Side-chain replacements in a nanobody directed at a plasmid maintenance system killer protein

The target is the plasmid maintenance system killer protein of Terriglobus roseus.

Target sequence: MTWARLAINCAAAEQVNLSLTRVALHATVEGVIGSFRHAGLEKFFKSGSKAGIQPAHASRLELQLGVLNAAEGPEDMAVPGWKLHALQGKLRGHYAVSVNGNWRMVFAFDGTDAILVDYSDYH

Starting nanobody, numbered sequentially along the chain: EVQLVESGGGLVQAGGSLGLSCSASGLISIIVIMGWYRQAPGKQREFVARIILEDNEIYADTVKGRFTISRDNAKNTVYLQMNSLKPEDTAVYYCSSITFFRGTYWGQGTLVTVSS

Co-folded model of the target and the binder:
């Protein structure tokens, strides 16, 4: 899988900081994002494919997924401007951050692993 | 591979101050989280502070108001300013980083001793 090699070996290619905005994180990063509810977002995370997301959100989603992949808990997502908040009702135990407009990234944690990651319009 | 090097540890009297720094070098992915942990003799390693990106700072309750974490992304360096030090702060302090693509990296630690 070509994406796995790009994501893992960056020694000679640290000039690739520009390419990181277009390279999704991949499944060989152990245990930090454990599951997705949104198939298009999962494909974007694993392969960089924008087919299942709004292309205009790609840069924001990549940054938010990168922080989520590194996070040990929901408060790590409390980046200024992201409007982190706990959800209520059917999504109790979940959190959301703002992507753009009414669009949100939604997630929960199982210990230090992010799970059930979703991406939806709140209307 | 990211290499982390801590510096600034030493002996200080109770009530004093000490600044730690930690520089990241080597293979540089985007470093998303940098932080500090500490381990006193006979105790488990404990969280001290972490900074997400440039401006989301999280502290352990035992150090809030006394310790300040900051980060210089241009230098890939994280700092820990420790004020109002107590003997209970005596520990080996470890720098950590978490990169965009690869897991957690640790430094070898720097000893801080606070005498009464």
């Amino acid at each position: 899988m070509t994406w796995a090699r790009l994501a893992i070996n960056c020694a000679a290619a640290e000039q690739v900081n520009l390419s990181l905005t277009r390279v999704a994180l991949h499944a060989t990063v152990e245990g930090v994002i454990g599951s997705f509810r949104h198939a298009g977002l999962e494909k974007f995370f694993k392969s960089g494919s924008k087919a299942g997301i709004q292309p205009a959100h790609a840069s924001r989603l990549e940054l938010q997924l990168g922080v989520l992949n590194a996070a040990e808990g929901p408060e790590d997502m409390a980046v200024p401007g992201w409007k982190l908040h706990a959800l209520q009702g059917k999504l109790r135990g979940h959190y959301a951050v703002s992507v753009n407009g009414n669009w949100r990234m939604v997630f929960a944690f199982d210990g230090t692993d992010a799970i059930l990651v979703d991406y939806s319009d709140y209307h | 591979e990211v290499q982390l090097v801590e510096s600034g540890g030493g002996l200080v009297q109770a009530g004093g101050s000490l600044g730690l720094s930690c520089s990241a070098s080597g293979l540089i992915s985007i470093i998303v989280i940098m932080g500090w942990y500490r381990q006193a003799p006979g105790k488990q390693r404990e969280f001290v502070a972490r900074i997400i990106l440039e401006d989301n700072e999280i502290y352990a309750d035992t150090v809030k108001g006394r310790f300040t974490i900051s980060r210089d992304n241009a230098k890939n360096t994280v700092y820990l300013q420790m004020n109002s030090l107590k003997p209970e702060d005596t520990a080996v302090y470890y720098c950590s980083s978490i990169t965009f693509f690869r897991g957690t990296y640790w430094g070898q630690g720097t000893l801080v001793t606070v005498s009464s």

All structures and effects on binding described here are a prediction model's estimates, and none has been measured.

Incorporating I98L and R102M together into CDR3 of the starting binder is predicted to reduce affinity. The binder's Ile98 originally rests against Ala70 in a target helix, while its Arg102 has no lasting partner. The variant cannot be placed on the target with confidence, so its new contacts are unknown. Either the altered branching at position 98 or the lost charge at position 102 could be responsible, and neither replacement is kept.

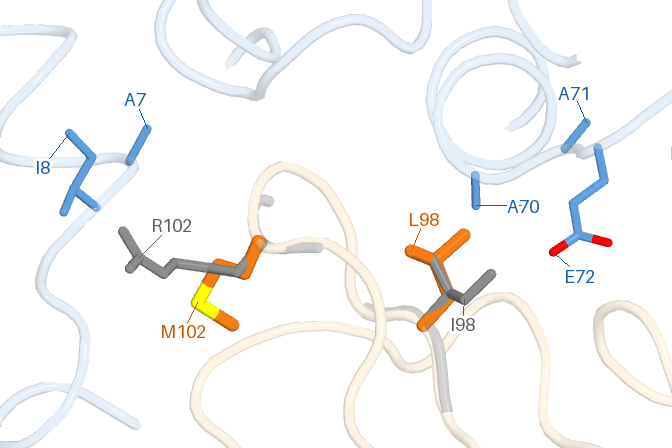
I98L and R102M overlaid on the earlier pose near the target's Ala70, Ala71 and Glu72, with old side chains in gray, new ones in orange and target residues in blue. Throughout, dashed lines are the polar contacts of just the one model drawn; the text follows the consensus of the predictions, so the two can differ.

I52L, in CDR2, appears in the prediction to impair binding to the target. The binder's Ile52 lies against the target's Val67 and Asp76, whereas the leucine variant has no reliable pose. The two side chains have the same size and similar hydrophobicity, but isoleucine branches closer to the backbone. This suggests that shape matters here, and Ile52 stays.

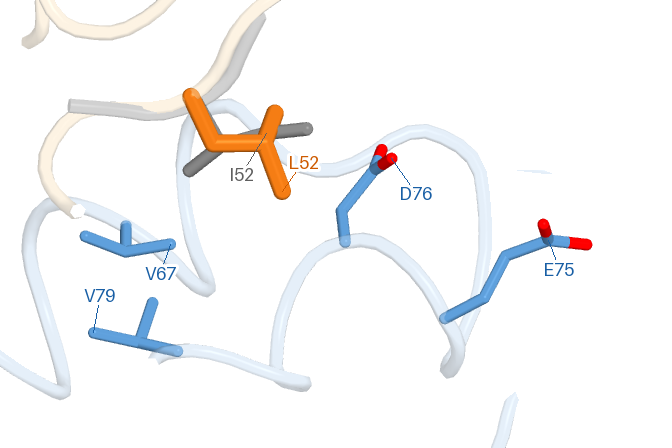
I52L overlaid on the earlier pose, beside the target's Val67, Glu75, Asp76 and Val79.

Bearing the L53W substitution, the binder is expected to bind the target less strongly. Leu53 of CDR2 sits against a hydrophobic cluster formed by the target's Val67, Val79 and Trp82. With tryptophan there, the model finds no convincing arrangement of the complex. The rigid indole is probably too large for a space that leucine already fills well, and the replacement is dropped.

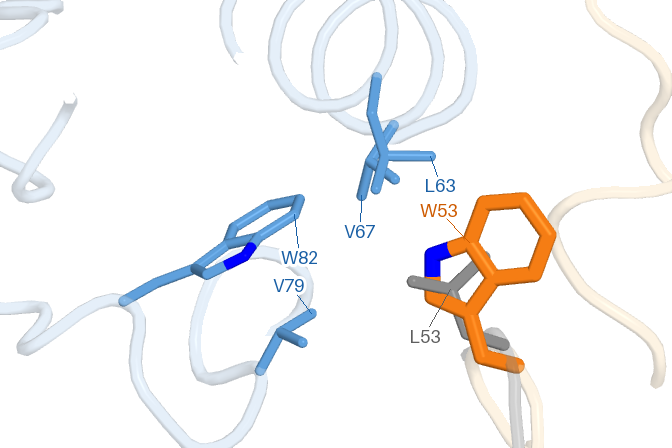
L53W overlaid on the earlier pose, among the target's Leu63, Val67, Val79 and Trp82.

The I58G variant's computed affinity is seemingly lower than that of the best design so far, still the starting sequence. Ile58 of CDR2 lies across the target's Glu75 and Asp76, whose carbon atoms offer some nonpolar surface despite the charged ends. Glycine removes the side chain and loosens the backbone, either of which might explain why the variant's placement is uncertain. Ile58 is retained.

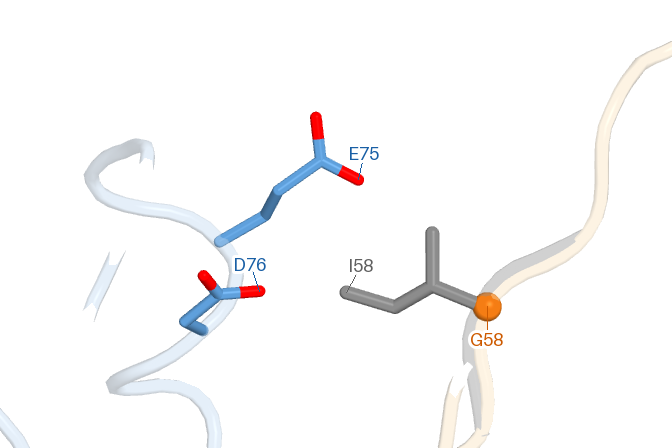
I58G overlaid on the earlier pose, next to the target's Glu75 and Asp76.

For the I33D variant, modelled binding is weaker than that of the best design so far. Ile33 of CDR1 makes a nonpolar contact with the target's Ala70, and no dependable pose emerges once it becomes aspartate. A carboxylate is a poor partner for a methyl group and may also be repelled by the target's nearby Asp76. The binder keeps Ile33.

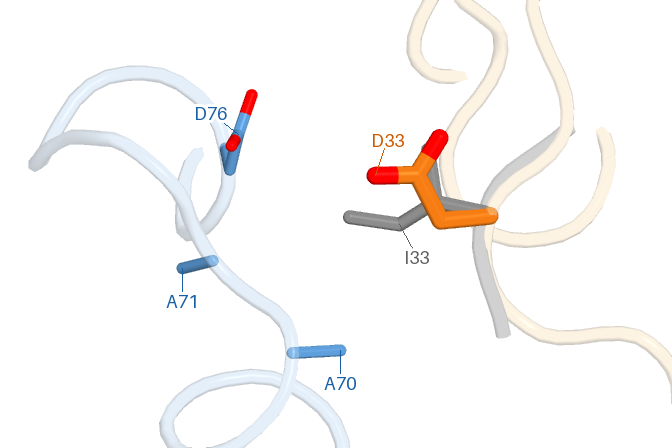
I33D overlaid on the earlier pose, near the target's Ala70, Ala71 and Asp76.

Together, I30T in CDR1 and N56H in CDR2 improve predicted binding. The binder's Ile30 has no persistent contact, and Thr30 only grazes the target's Ala7. Asn56 hydrogen bonds to the target backbone at Glu75 and Asp76 and touches Ala78. His56 keeps the bond to Glu75 and lays its ring against Asp76, Ala78 and Val79.

The pose moves as well. The binder's Arg102 gains a hydrogen bond to the backbone of the target's Gly31, while its Asp55 leaves the target's Pro80 and its Phe101 leaves Val23 and Leu25. Histidine's combination of a donor and a flat surface is a plausible source of the gain, although the two replacements cannot be separated here. Both are carried forward.

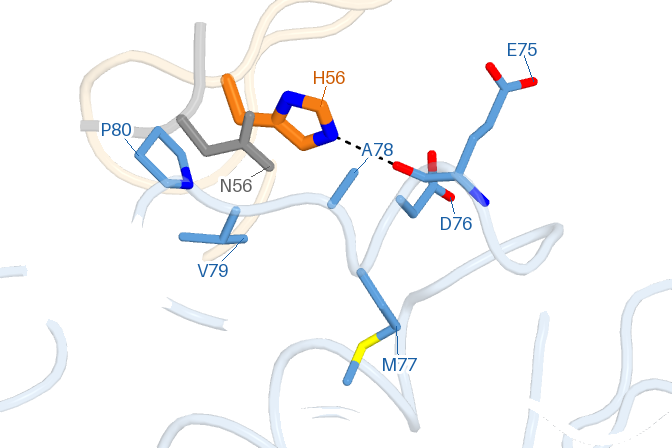
N56H beside the target segment running from Glu75 to Pro80.

Incorporating F100R into this new design is predicted to boost affinity. Phe100 of CDR3 leans on Gly66 in the target helix, whereas Arg100 forms a salt bridge with Glu62, one turn away. The binder settles differently, and its Asp55 regains contact with the target's Pro80. A long, positively charged side chain evidently makes use of an acidic group that phenylalanine cannot pair with. F100R joins the best design so far.

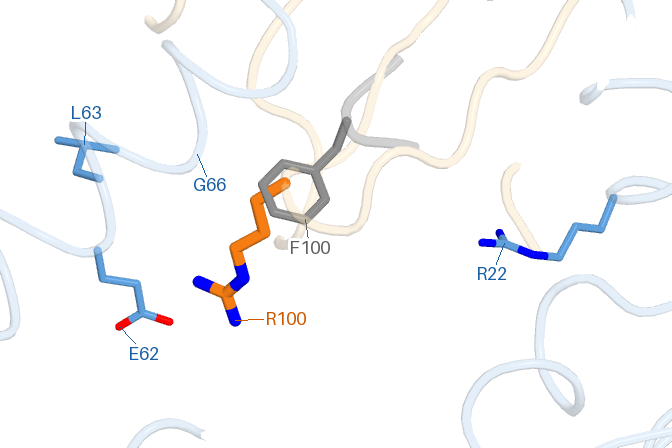
F100R with the target's Arg22, Glu62, Leu63 and Gly66.

The combination of H56N and R100E appears to impair modelled binding severely. It removes both the binder's His56, which engages the target from Glu75 to Val79, and its Arg100, which pairs with the target's Glu62. No trustworthy pose remains. Charge repulsion at position 100 and a smaller contact surface at position 56 are both reasonable explanations, but this design alone cannot apportion the loss. Neither replacement is adopted.

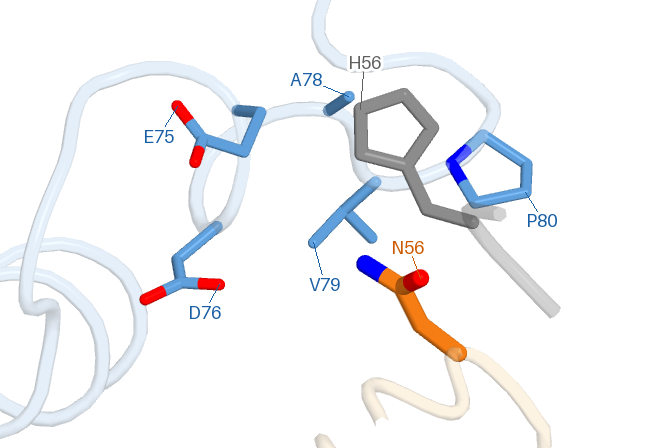
H56N near the target's Glu75, Asp76, Ala78, Val79 and Pro80.

Bearing the D55I substitution in CDR2, the binder is expected to bind the target with about the same strength. Its Asp55 touches Pro80 in a target loop, and Ile55, in a shifted pose, touches both Val79 and Pro80. The added nonpolar contact brings no clear benefit, perhaps because this position remains partly exposed to solvent. Asp55 is left in place.

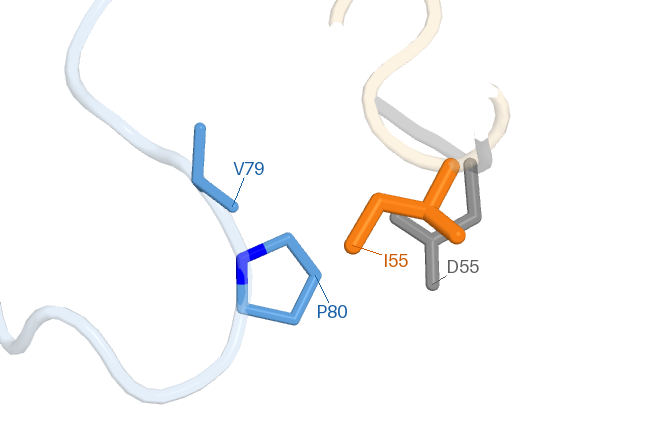
D55I beside the target's Val79 and Pro80, with the earlier binder overlaid on the new pose.

With R100E alone, predicted affinity is lower than that of the best design so far. The salt bridge to the target's Glu62 gives way to two negative charges in close proximity, the binder shifts, and its Asp55 loses the target's Pro80. Arginine thus fares better than either phenylalanine or glutamate, consistent with a preference for positive charge. The loss is smaller than when H56N accompanies it, which suggests that His56 makes a contribution of its own. Arg100 stays.

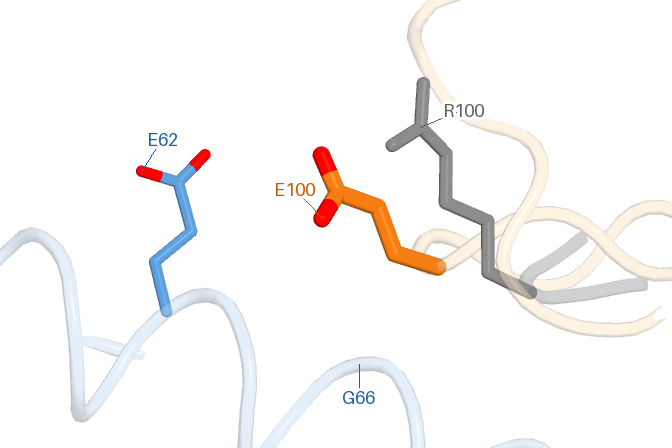
R100E facing the target's Glu62 and Gly66.

In the case of H56W, computed binding is weaker than that of the best design so far. Like histidine, the binder's Trp56 hydrogen bonds to the backbone of the target's Glu75 and touches Ala78 and Val79, but it trades contact with Asp76 for Pro80. The pose changes, and the binder's Asp55 comes away from Pro80. The hydrogen bond is apparently insufficient by itself, and the larger ring may disturb the fit of the loop. His56 is kept.

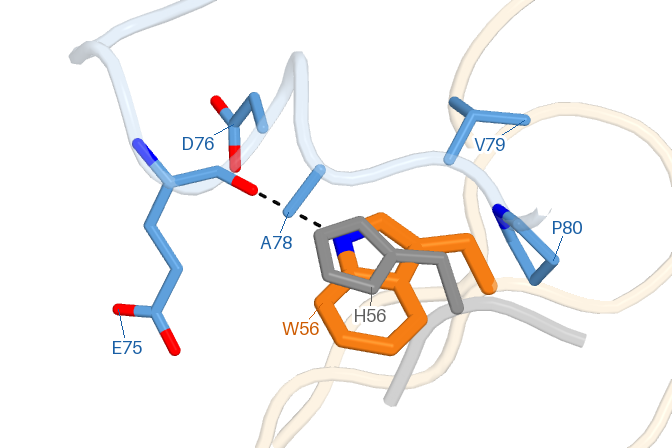
H56W against the target's Glu75, Asp76, Ala78, Val79 and Pro80.

I58A greatly weakens predicted binding. The binder's Ile58 covers the target's Glu75 and Asp76, and shortening it to a methyl group leaves the model unable to settle on a pose. Alanine does not loosen the backbone as glycine does, so the missing side-chain bulk is the simpler explanation for both results. The replacement is discarded.

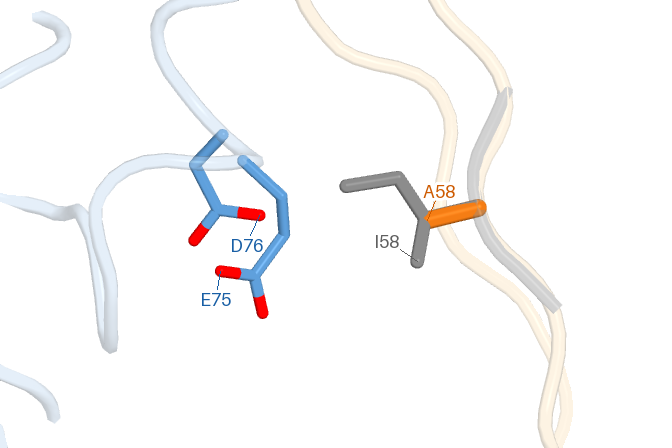
I58A overlaid on the earlier pose, alongside the target's Glu75 and Asp76.

Incorporating H56M is predicted to reduce affinity sharply. The binder's Met56 still touches the target's Asp76, Ala78 and Val79, but its side chain cannot donate a hydrogen bond to the backbone of Glu75. As the complex rearranges, the binder's Asp55 loses the target's Pro80 and its Ile58 loses Glu75. A flexible chain with neither ring nor donor seems to hold this part of CDR2 poorly, and histidine remains.

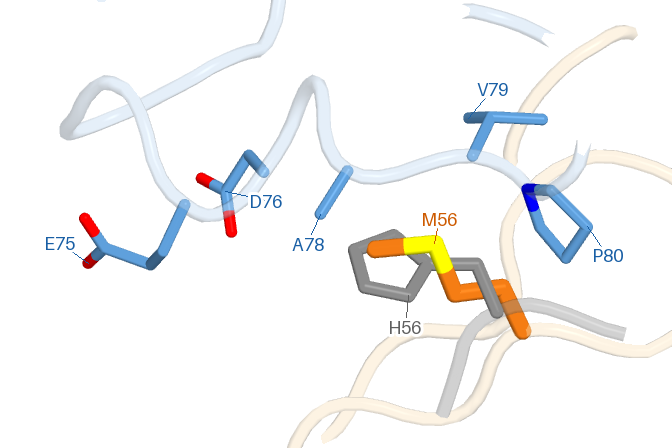
H56M with the target's Glu75, Asp76, Ala78, Val79 and Pro80.

I58H appears to impair computed binding to a large degree. The contacts between the binder's Ile58 and the target's Glu75 and Asp76 have no identifiable successors, since the variant's position on the target is unresolved. Although histidine could in principle hydrogen bond to these acids, it does no better than alanine. Bulk alone is therefore unlikely to suffice, and a branched, nonpolar shape seems preferred. Ile58 is again retained.

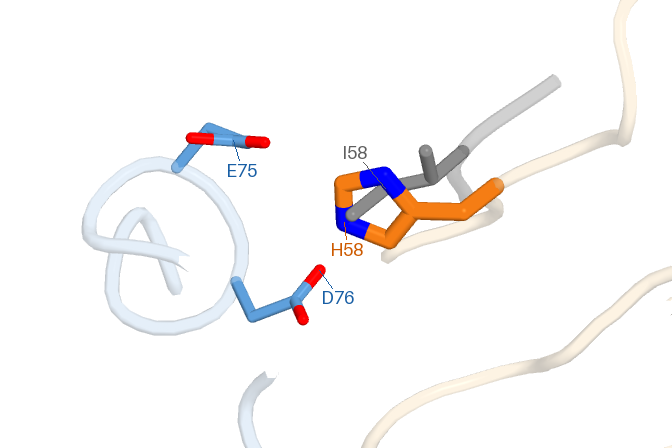
I58H near the target's Glu75 and Asp76.

Bearing the H56F substitution, the binder is expected to bind the target less strongly. Its Phe56 lies against the target's Asp76, Ala78, Val79 and Pro80 but lacks the hydrogen bond to Glu75, and in the altered pose the binder's Asp55 loses Pro80. The penalty is milder than with methionine, so a flat ring may preserve part of the fit. Taken with the tryptophan result, this suggests that histidine succeeds by combining a compact ring with a donor. The replacement is not kept.

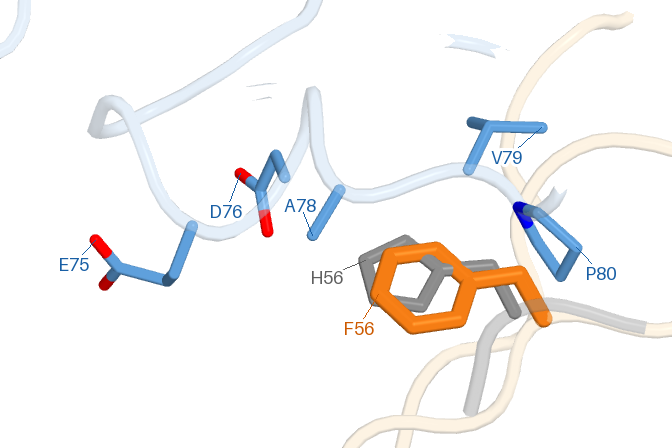
H56F beside the target's Glu75, Asp76, Ala78, Val79 and Pro80.

The G103Q variant's predicted affinity is seemingly far higher than that of the best design so far. Gly103 of CDR3 has no regular partner, and Gln103 only brushes the target's Thr28, too little to explain the gain. The pose shifts, however, and the binder's Arg50 acquires a salt bridge with the target's Glu75 while its Arg102 gains a hydrogen bond to Thr112. Replacing glycine may restrict CDR3 to a conformation that presents its neighbors better. G103Q is carried forward.

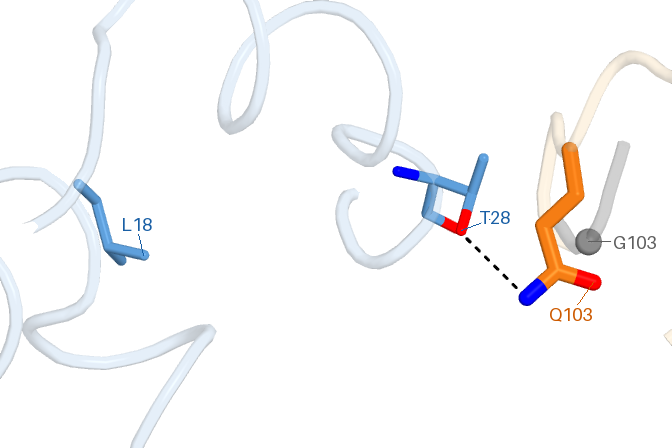
G103Q near the target's Leu18 and Thr28.

This design, carrying I30T, N56H, F100R and G103Q, is the best overall. Its interface is modelled with confidence, and its predicted binding is far better than that of the starting nanobody.

Final sequence: EVQLVESGGGLVQAGGSLGLSCSASGLISTIVIMGWYRQAPGKQREFVARIILEDHEIYADTVKGRFTISRDNAKNTVYLQMNSLKPEDTAVYYCSSITRFRQTYWGQGTLVTVSS

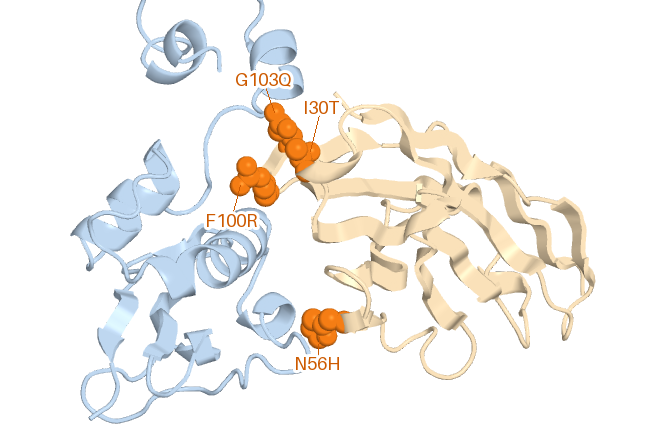
The whole final complex, with the target in pale blue, the binder in pale orange and the side chains that differ from the start as orange spheres.

The predictions favor a binder that covers the target's hydrophobic patch with closely fitting aliphatic side chains. The binder's Leu53 meets the target's Leu63, Val67, Val79 and Trp82, its Val32 and Ile52 meet Val67, and its Ile33 and Ile98 meet Ala70. Around this patch, the target's acids are well matched by arginine, with the binder's Arg100 pairing with Glu62 and its Arg50 with Glu75 and Asp76. Along the target's Glu75 to Val79 segment, the preferred binder residues are a compact, hydrogen-bonding ring at position 56 and isoleucine at position 58. In CDR3, glutamine is favored over glycine at position 103, probably indirectly, and Arg102 hydrogen bonds to the target's Thr112 and the backbone of Ala71.

The same predictions argue against acidic residues at binder positions 33 and 100, leucine at 52, tryptophan at 53, small residues or histidine at 58, and larger rings or side chains without a donor at 56. Added hydrophobicity at position 55 offers no clear predicted advantage.